User: What is the target, and where does the binder sit on it?

Target: MDIEVLEEFYNPLLERREVRFQVKHPGSATPERFKVRQALREVFNVDLDRLFILRLVTKTGMNVSEGICHIYENPENVKYLVPRHIYVKNLPPEERAKLKEAR

Starting binder: DDENEEDDEEILRFLERILKRFEKLSRDFARNRERISQKRLKRQLEELFGELKEQFGKEYDKVSKDVREQLDFFMKLLKRAKKEFDEFLKKNQ

Reply: The target is the small ribosomal subunit protein eS24 from an unclassified Candidatus Bathyarchaeota archaeon, or possibly one domain of it. The site includes a loop, P12, L13 and L14, flanking strands carrying E7, F9, N11, E15, R16 and E18, and a helical patch of N77, Y80 and L81. The 93-residue minibinder meets it with helices 1 and 3. All structures and binding outcomes here are computational estimates, and none has been measured.

User: Taking the starting binder as the parent sequence, what do E23T and L25I do?

Reply: They give a predicted loss. Binder E23 forms a salt bridge with target R16, whereas the short, neutral threonine keeps only the packing against target L14. Position 25 has no steady contact before or after, so the missing charge pair is the likelier cause.

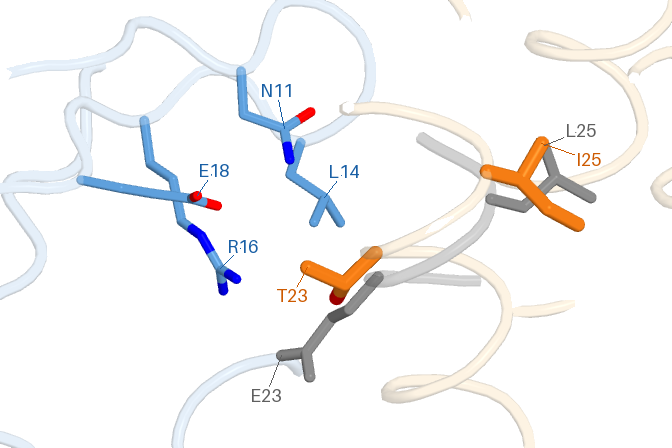
E23T and L25I near target N11, L14, R16 and E18, with old side chains gray, new ones orange and target residues blue. Here and below, any dashes link polar atoms that lie close in one sampled model; the text counts only contacts that most of the models share.

User: What about F22Y, F73Y and L77Y?

Reply: This mutant is expected to hurt badly, and it yields no reliable pose. In the parent sequence, F22 lies against target L13 and L14, F73 covers the target's helical patch, and L77 grazes the target's leucines. Three hydroxyls may be hard to bury on this greasy surface.

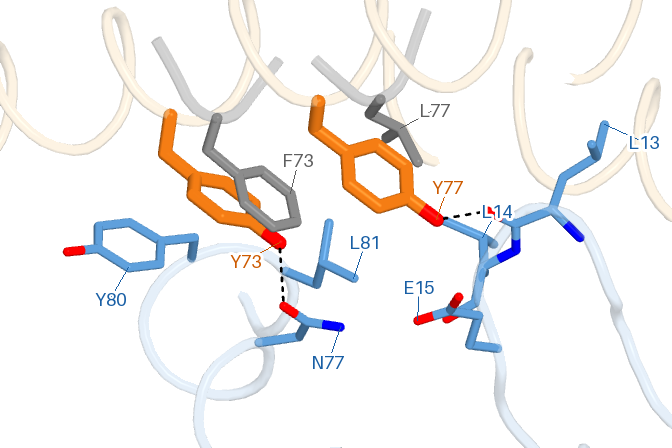
F73Y and L77Y beside target L13, L14, N77, Y80 and L81.

User: And F22Y paired with L19I?

Reply: The pair brings a predicted loss. Y22 still touches target L13 and L14 and adds a hydrogen bond to the L13 backbone, but binder R80 loses its own bond to that backbone. I19 also gives up leucine's contact with target L81, so the new bond comes at a price.

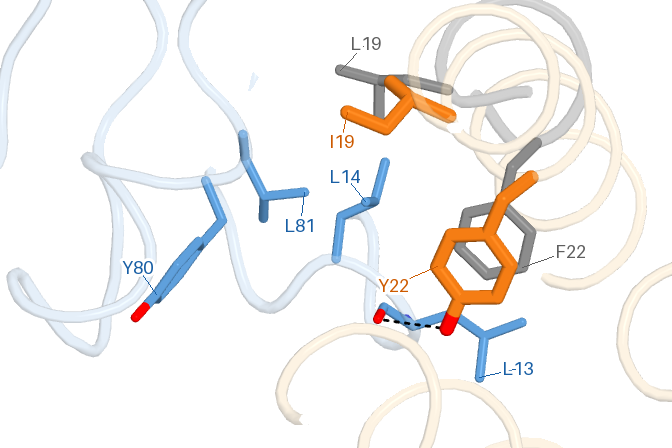
F22Y and L19I with target L13, L14, Y80 and L81.

User: How do R27N, F74K and A81L fare?

Reply: They are expected to hurt. N27 trades arginine's contacts with target F9 and E18 for a hydrogen bond to target N11, while binder S26 loses its bond to N11. K74 reaches the backbone of target Y80, and position 81 stays against target L13, but binder F22 leaves L13. New polar contacts apparently fail to repay these losses.

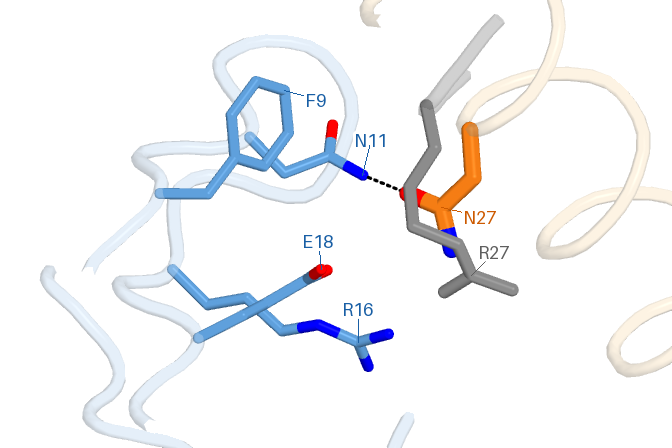
R27N among target F9, N11, R16 and E18.

User: What happens with R27V and R31K?

Reply: The result is a predicted gain, and this mutant becomes the parent sequence. Binder R27 pairs with target E18 but also sits near the like charge of target R16. Valine sheds both interactions and still rests on target F9. K31 keeps its own F9 contact and adds a salt bridge to target E7. Less repulsion and the new bridge could each contribute.

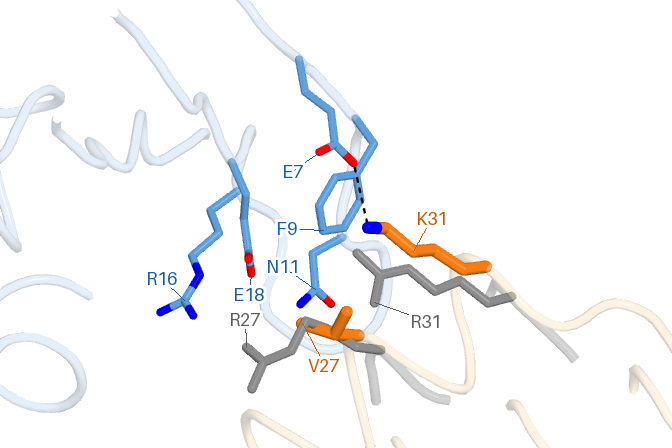
R27V and R31K facing target E7, F9, R16 and E18.

User: From there, what of V27I, F49I and A81S?

Reply: Predicted binding is about unchanged, so the parent sequence stays. I27 only brushes target F9, S81 touches target L13 as alanine does, and position 49 has no steady target contact either way.

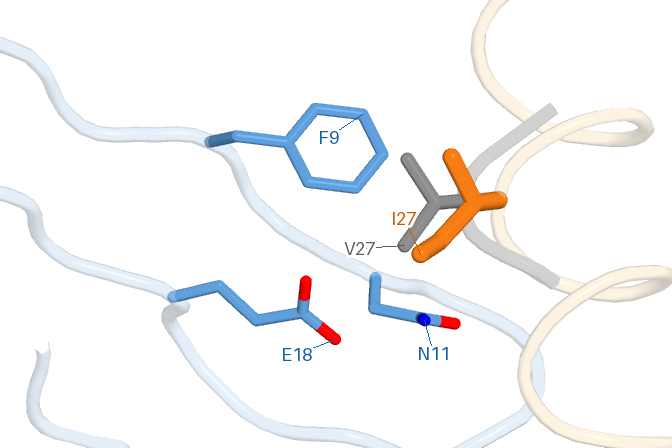
V27I near target F9, N11 and E18.

User: And E34D, R80K and K90A?

Reply: No real change is predicted, and they are not kept. Binder positions 34 and 90 make no lasting target contact. K80 drops arginine's hydrogen bonds to the backbone of target P12 and L13 but retains the salt bridge to target E15, suggesting that the charge matters more.

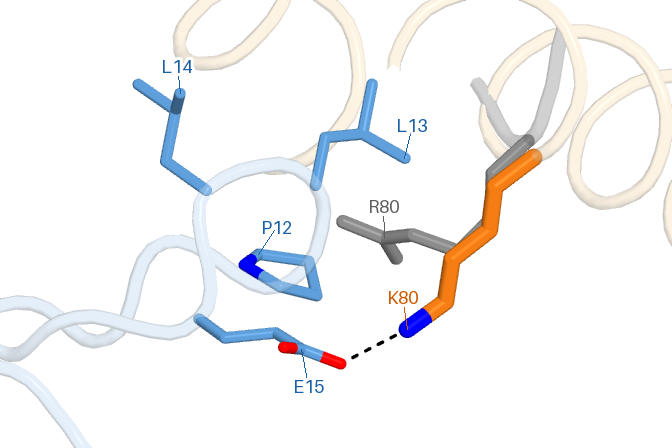
R80K alongside target P12, L13, L14 and E15.

User: What do L19I and F22L do together?

Reply: A large loss is predicted. I19 hardly reaches target L81, and L22 touches target L14 but no longer L13. Binder F29 also comes away from target P12 and L13. Leucine is hydrophobic, but it may be too small to replace the ring against this loop.

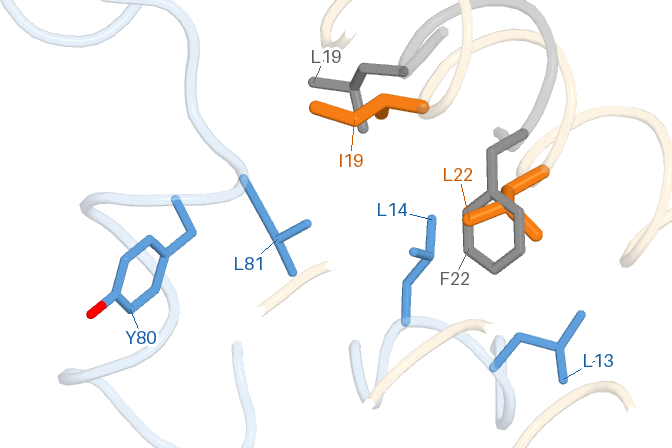
F22L and L19I beside target L13, L14, Y80 and L81.

User: How about A30I, F73H and R80W?

Reply: They are expected to hurt severely, with no dependable pose to inspect. The substitutions enlarge the alanine against target F9, put a more polar ring at the target's helical patch and remove the charge paired with target E15. Any of these could be responsible.

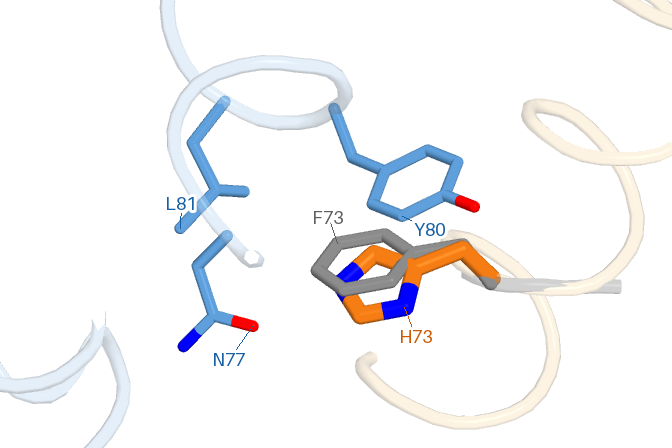
F73H with target N77, Y80 and L81.

User: What is the outlook for L19V and R80Q?

Reply: It is a large predicted loss. The shorter V19 no longer reaches target L81, and neutral Q80 loses both the salt bridge to target E15 and the bonds to the loop backbone. Since lysine is tolerated at binder position 80, the missing charge is one plausible cause.

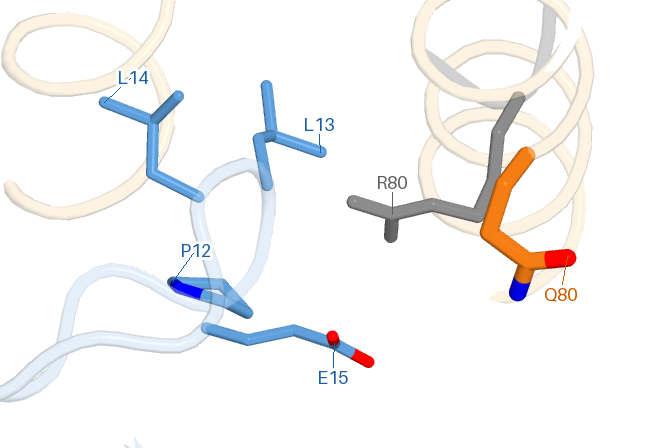
R80Q near target P12, L13, L14 and E15.

User: And F22M, S26L and A81E?

Reply: These are expected to hurt greatly, and no trustworthy pose emerges. All three positions touch target L13 in the parent sequence. The mutant removes a ring, replaces the serine that hydrogen-bonds to target N11, and puts an acid where it may be poorly solvated.

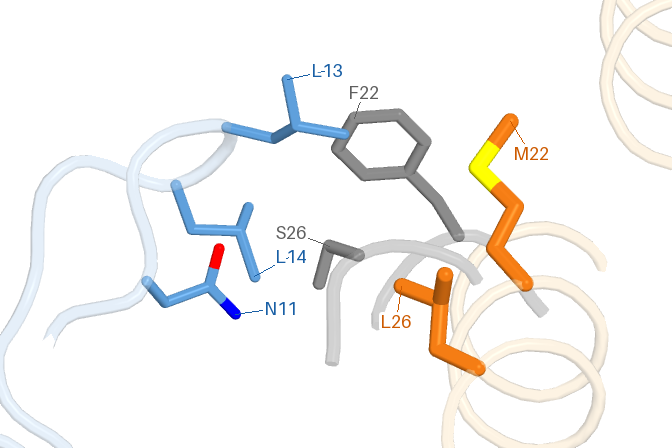
S26L and F22M, laid onto the parent sequence's pose, with target N11, L13 and L14.

User: What comes of L25I, F29Y and R80K?

Reply: They are expected to help, and all three carry forward into the new parent sequence. Y29 lies on target P12 and L13 as phenylalanine does, K80 holds the salt bridge to target E15, and I25 loses a faint touch on target L13. These contacts do not explain the gain, and no substitution is tested alone.

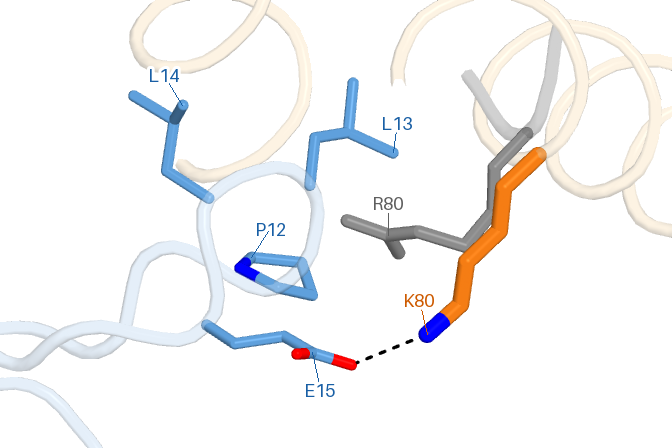
R80K next to target P12, L13, L14 and E15.

User: What about A81S and E84Q?

Reply: The prediction stays essentially level, and the parent sequence is retained. Both binder positions still touch target L13. Each side chain remains similar in size, and the charge at 84 seems dispensable.

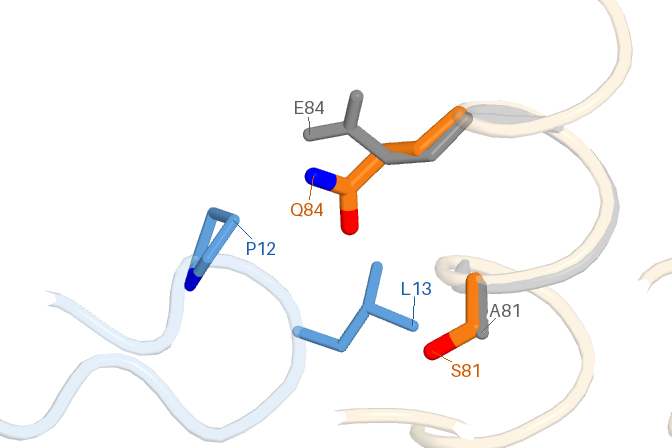
E84Q and A81S by target P12 and L13.

User: How do Y29H, A30P and F73H fare?

Reply: The predicted loss is large, and the placement is too uncertain to read contacts. Histidines offer less hydrophobic surface to the target's loop and helical patch. Proline, which lacks a backbone amide hydrogen, may also distort binder helix 1 beside target F9.

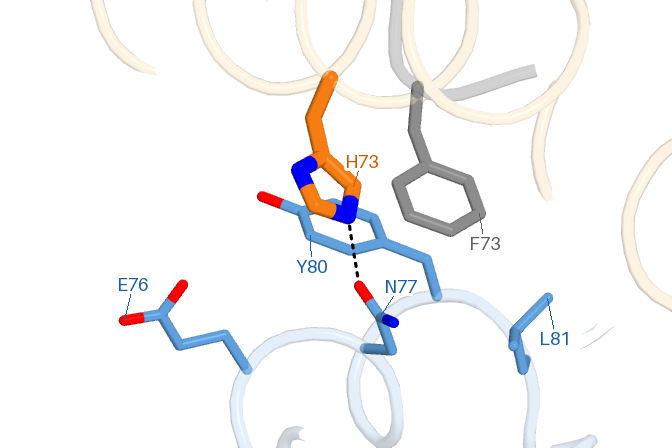
F73H near target E76, N77, Y80 and L81.

User: And F22N, E23D and Y29W?

Reply: This combination is expected to hurt heavily, leaving no credible pose. Asparagine is a small, polar partner for target L13 and L14, aspartate shortens the reach toward target R16, and tryptophan might crowd target P12. Their separate effects are unknown.

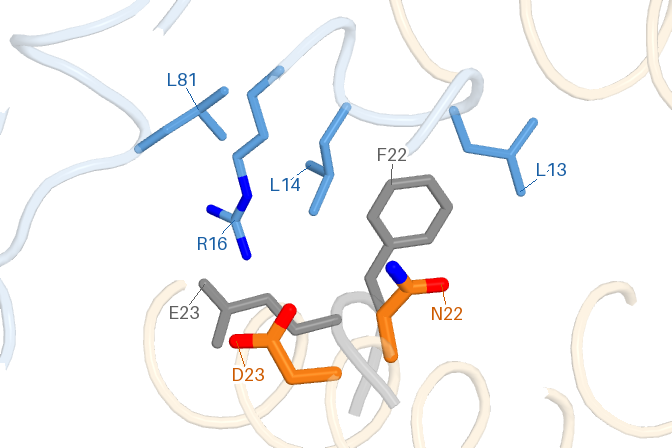
E23D and F22N, overlaid on the parent sequence's pose, with target L13, L14, R16 and L81.

User: What do F22M, S26L and F85V do?

Reply: They produce a large predicted loss. M22 loses steady contact with the target's loop, and V85 lacks phenylalanine's contact with target L13. L26 still touches target L13 and L14 but cannot make serine's hydrogen bond to target N11. Binder K31 also loses its bridge to target E7, so the disruption appears to spread.

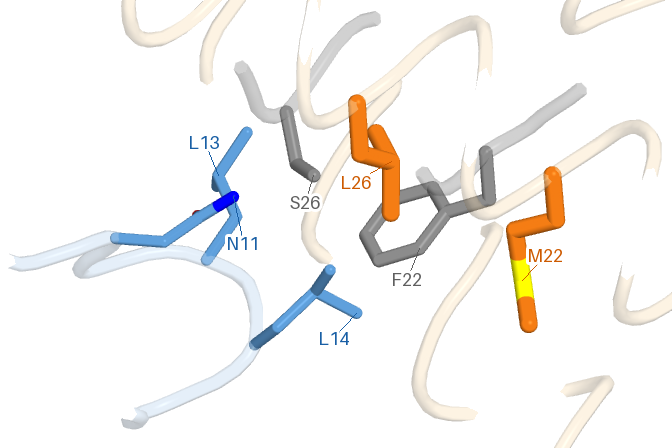
S26L and F22M beside target N11, L13 and L14.

User: What if F22M comes with S26N?

Reply: That is expected to hurt substantially. M22 touches target L13 and L14, but the binder shifts, and N26 lies against target F9 instead of bonding to N11. Despite some new contacts with the loop, binder V27, Y29 and K31 lose their holds on target F9, L13 and E7, respectively. Serine's small size may matter as much as its polarity.

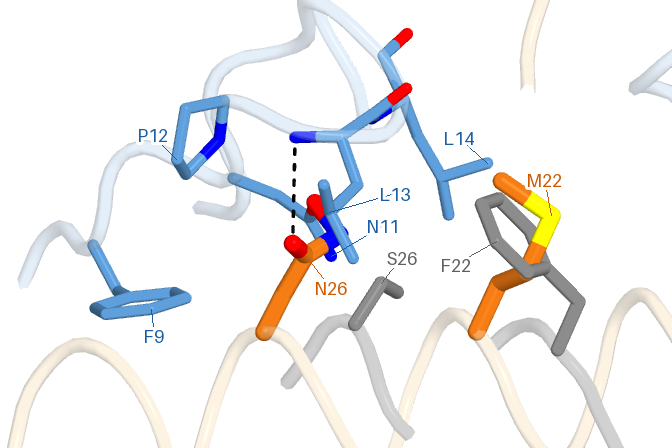
S26N and F22M with target F9, N11, P12, L13 and L14.

User: How about L19I, F22P and K31Y?

Reply: A large loss is predicted, without a reliable pose. Proline removes the ring facing the target's loop and probably strains binder helix 1. Tyrosine cannot form a salt bridge with target E7, and isoleucine at 19 reaches target L81 poorly in other mutants.

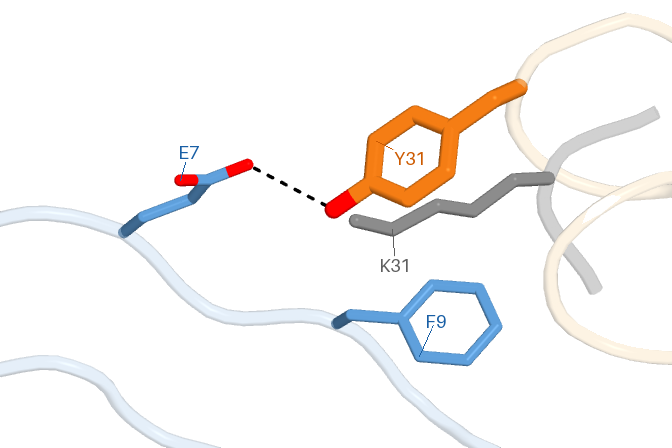
K31Y near target E7 and F9.

User: Which design is best overall?

Reply: It is the one carrying L25I, R27V, F29Y, R31K and R80K, with a confidently modelled interface and a predicted gain over the start.

Its sequence: DDENEEDDEEILRFLERILKRFEKISVDYAKNRERISQKRLKRQLEELFGELKEQFGKEYDKVSKDVREQLDFFMKLLKKAKKEFDEFLKKNQ

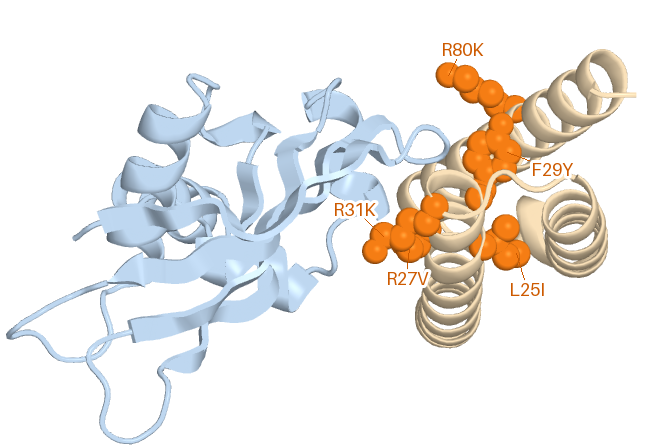
The final complex, with the target pale blue, the binder pale orange and side chains that differ from the start as orange spheres.

User: What does this target want from a binder?

Reply: The predictions favor hydrophobic cover for the target's P12, L13 and L14 loop, from binder F22, Y29 and F85, with a small S26 bonding to target N11. Binder L19 and F73 cover target L81, and V27 and A30 rest on target F9. Around these, they favor complementary charges: binder E23 for target R16, K31 for target E7, and lysine or arginine at 80 for target E15. Binder positions 81 and 84 tolerate modest changes of similar size.

They disfavor replacing F22 or F73, enlarging S26, putting a beta-branched residue at 19, removing those charges or placing proline in helix 1. Because the substitutions always come in groups, each single-position preference remains an inference.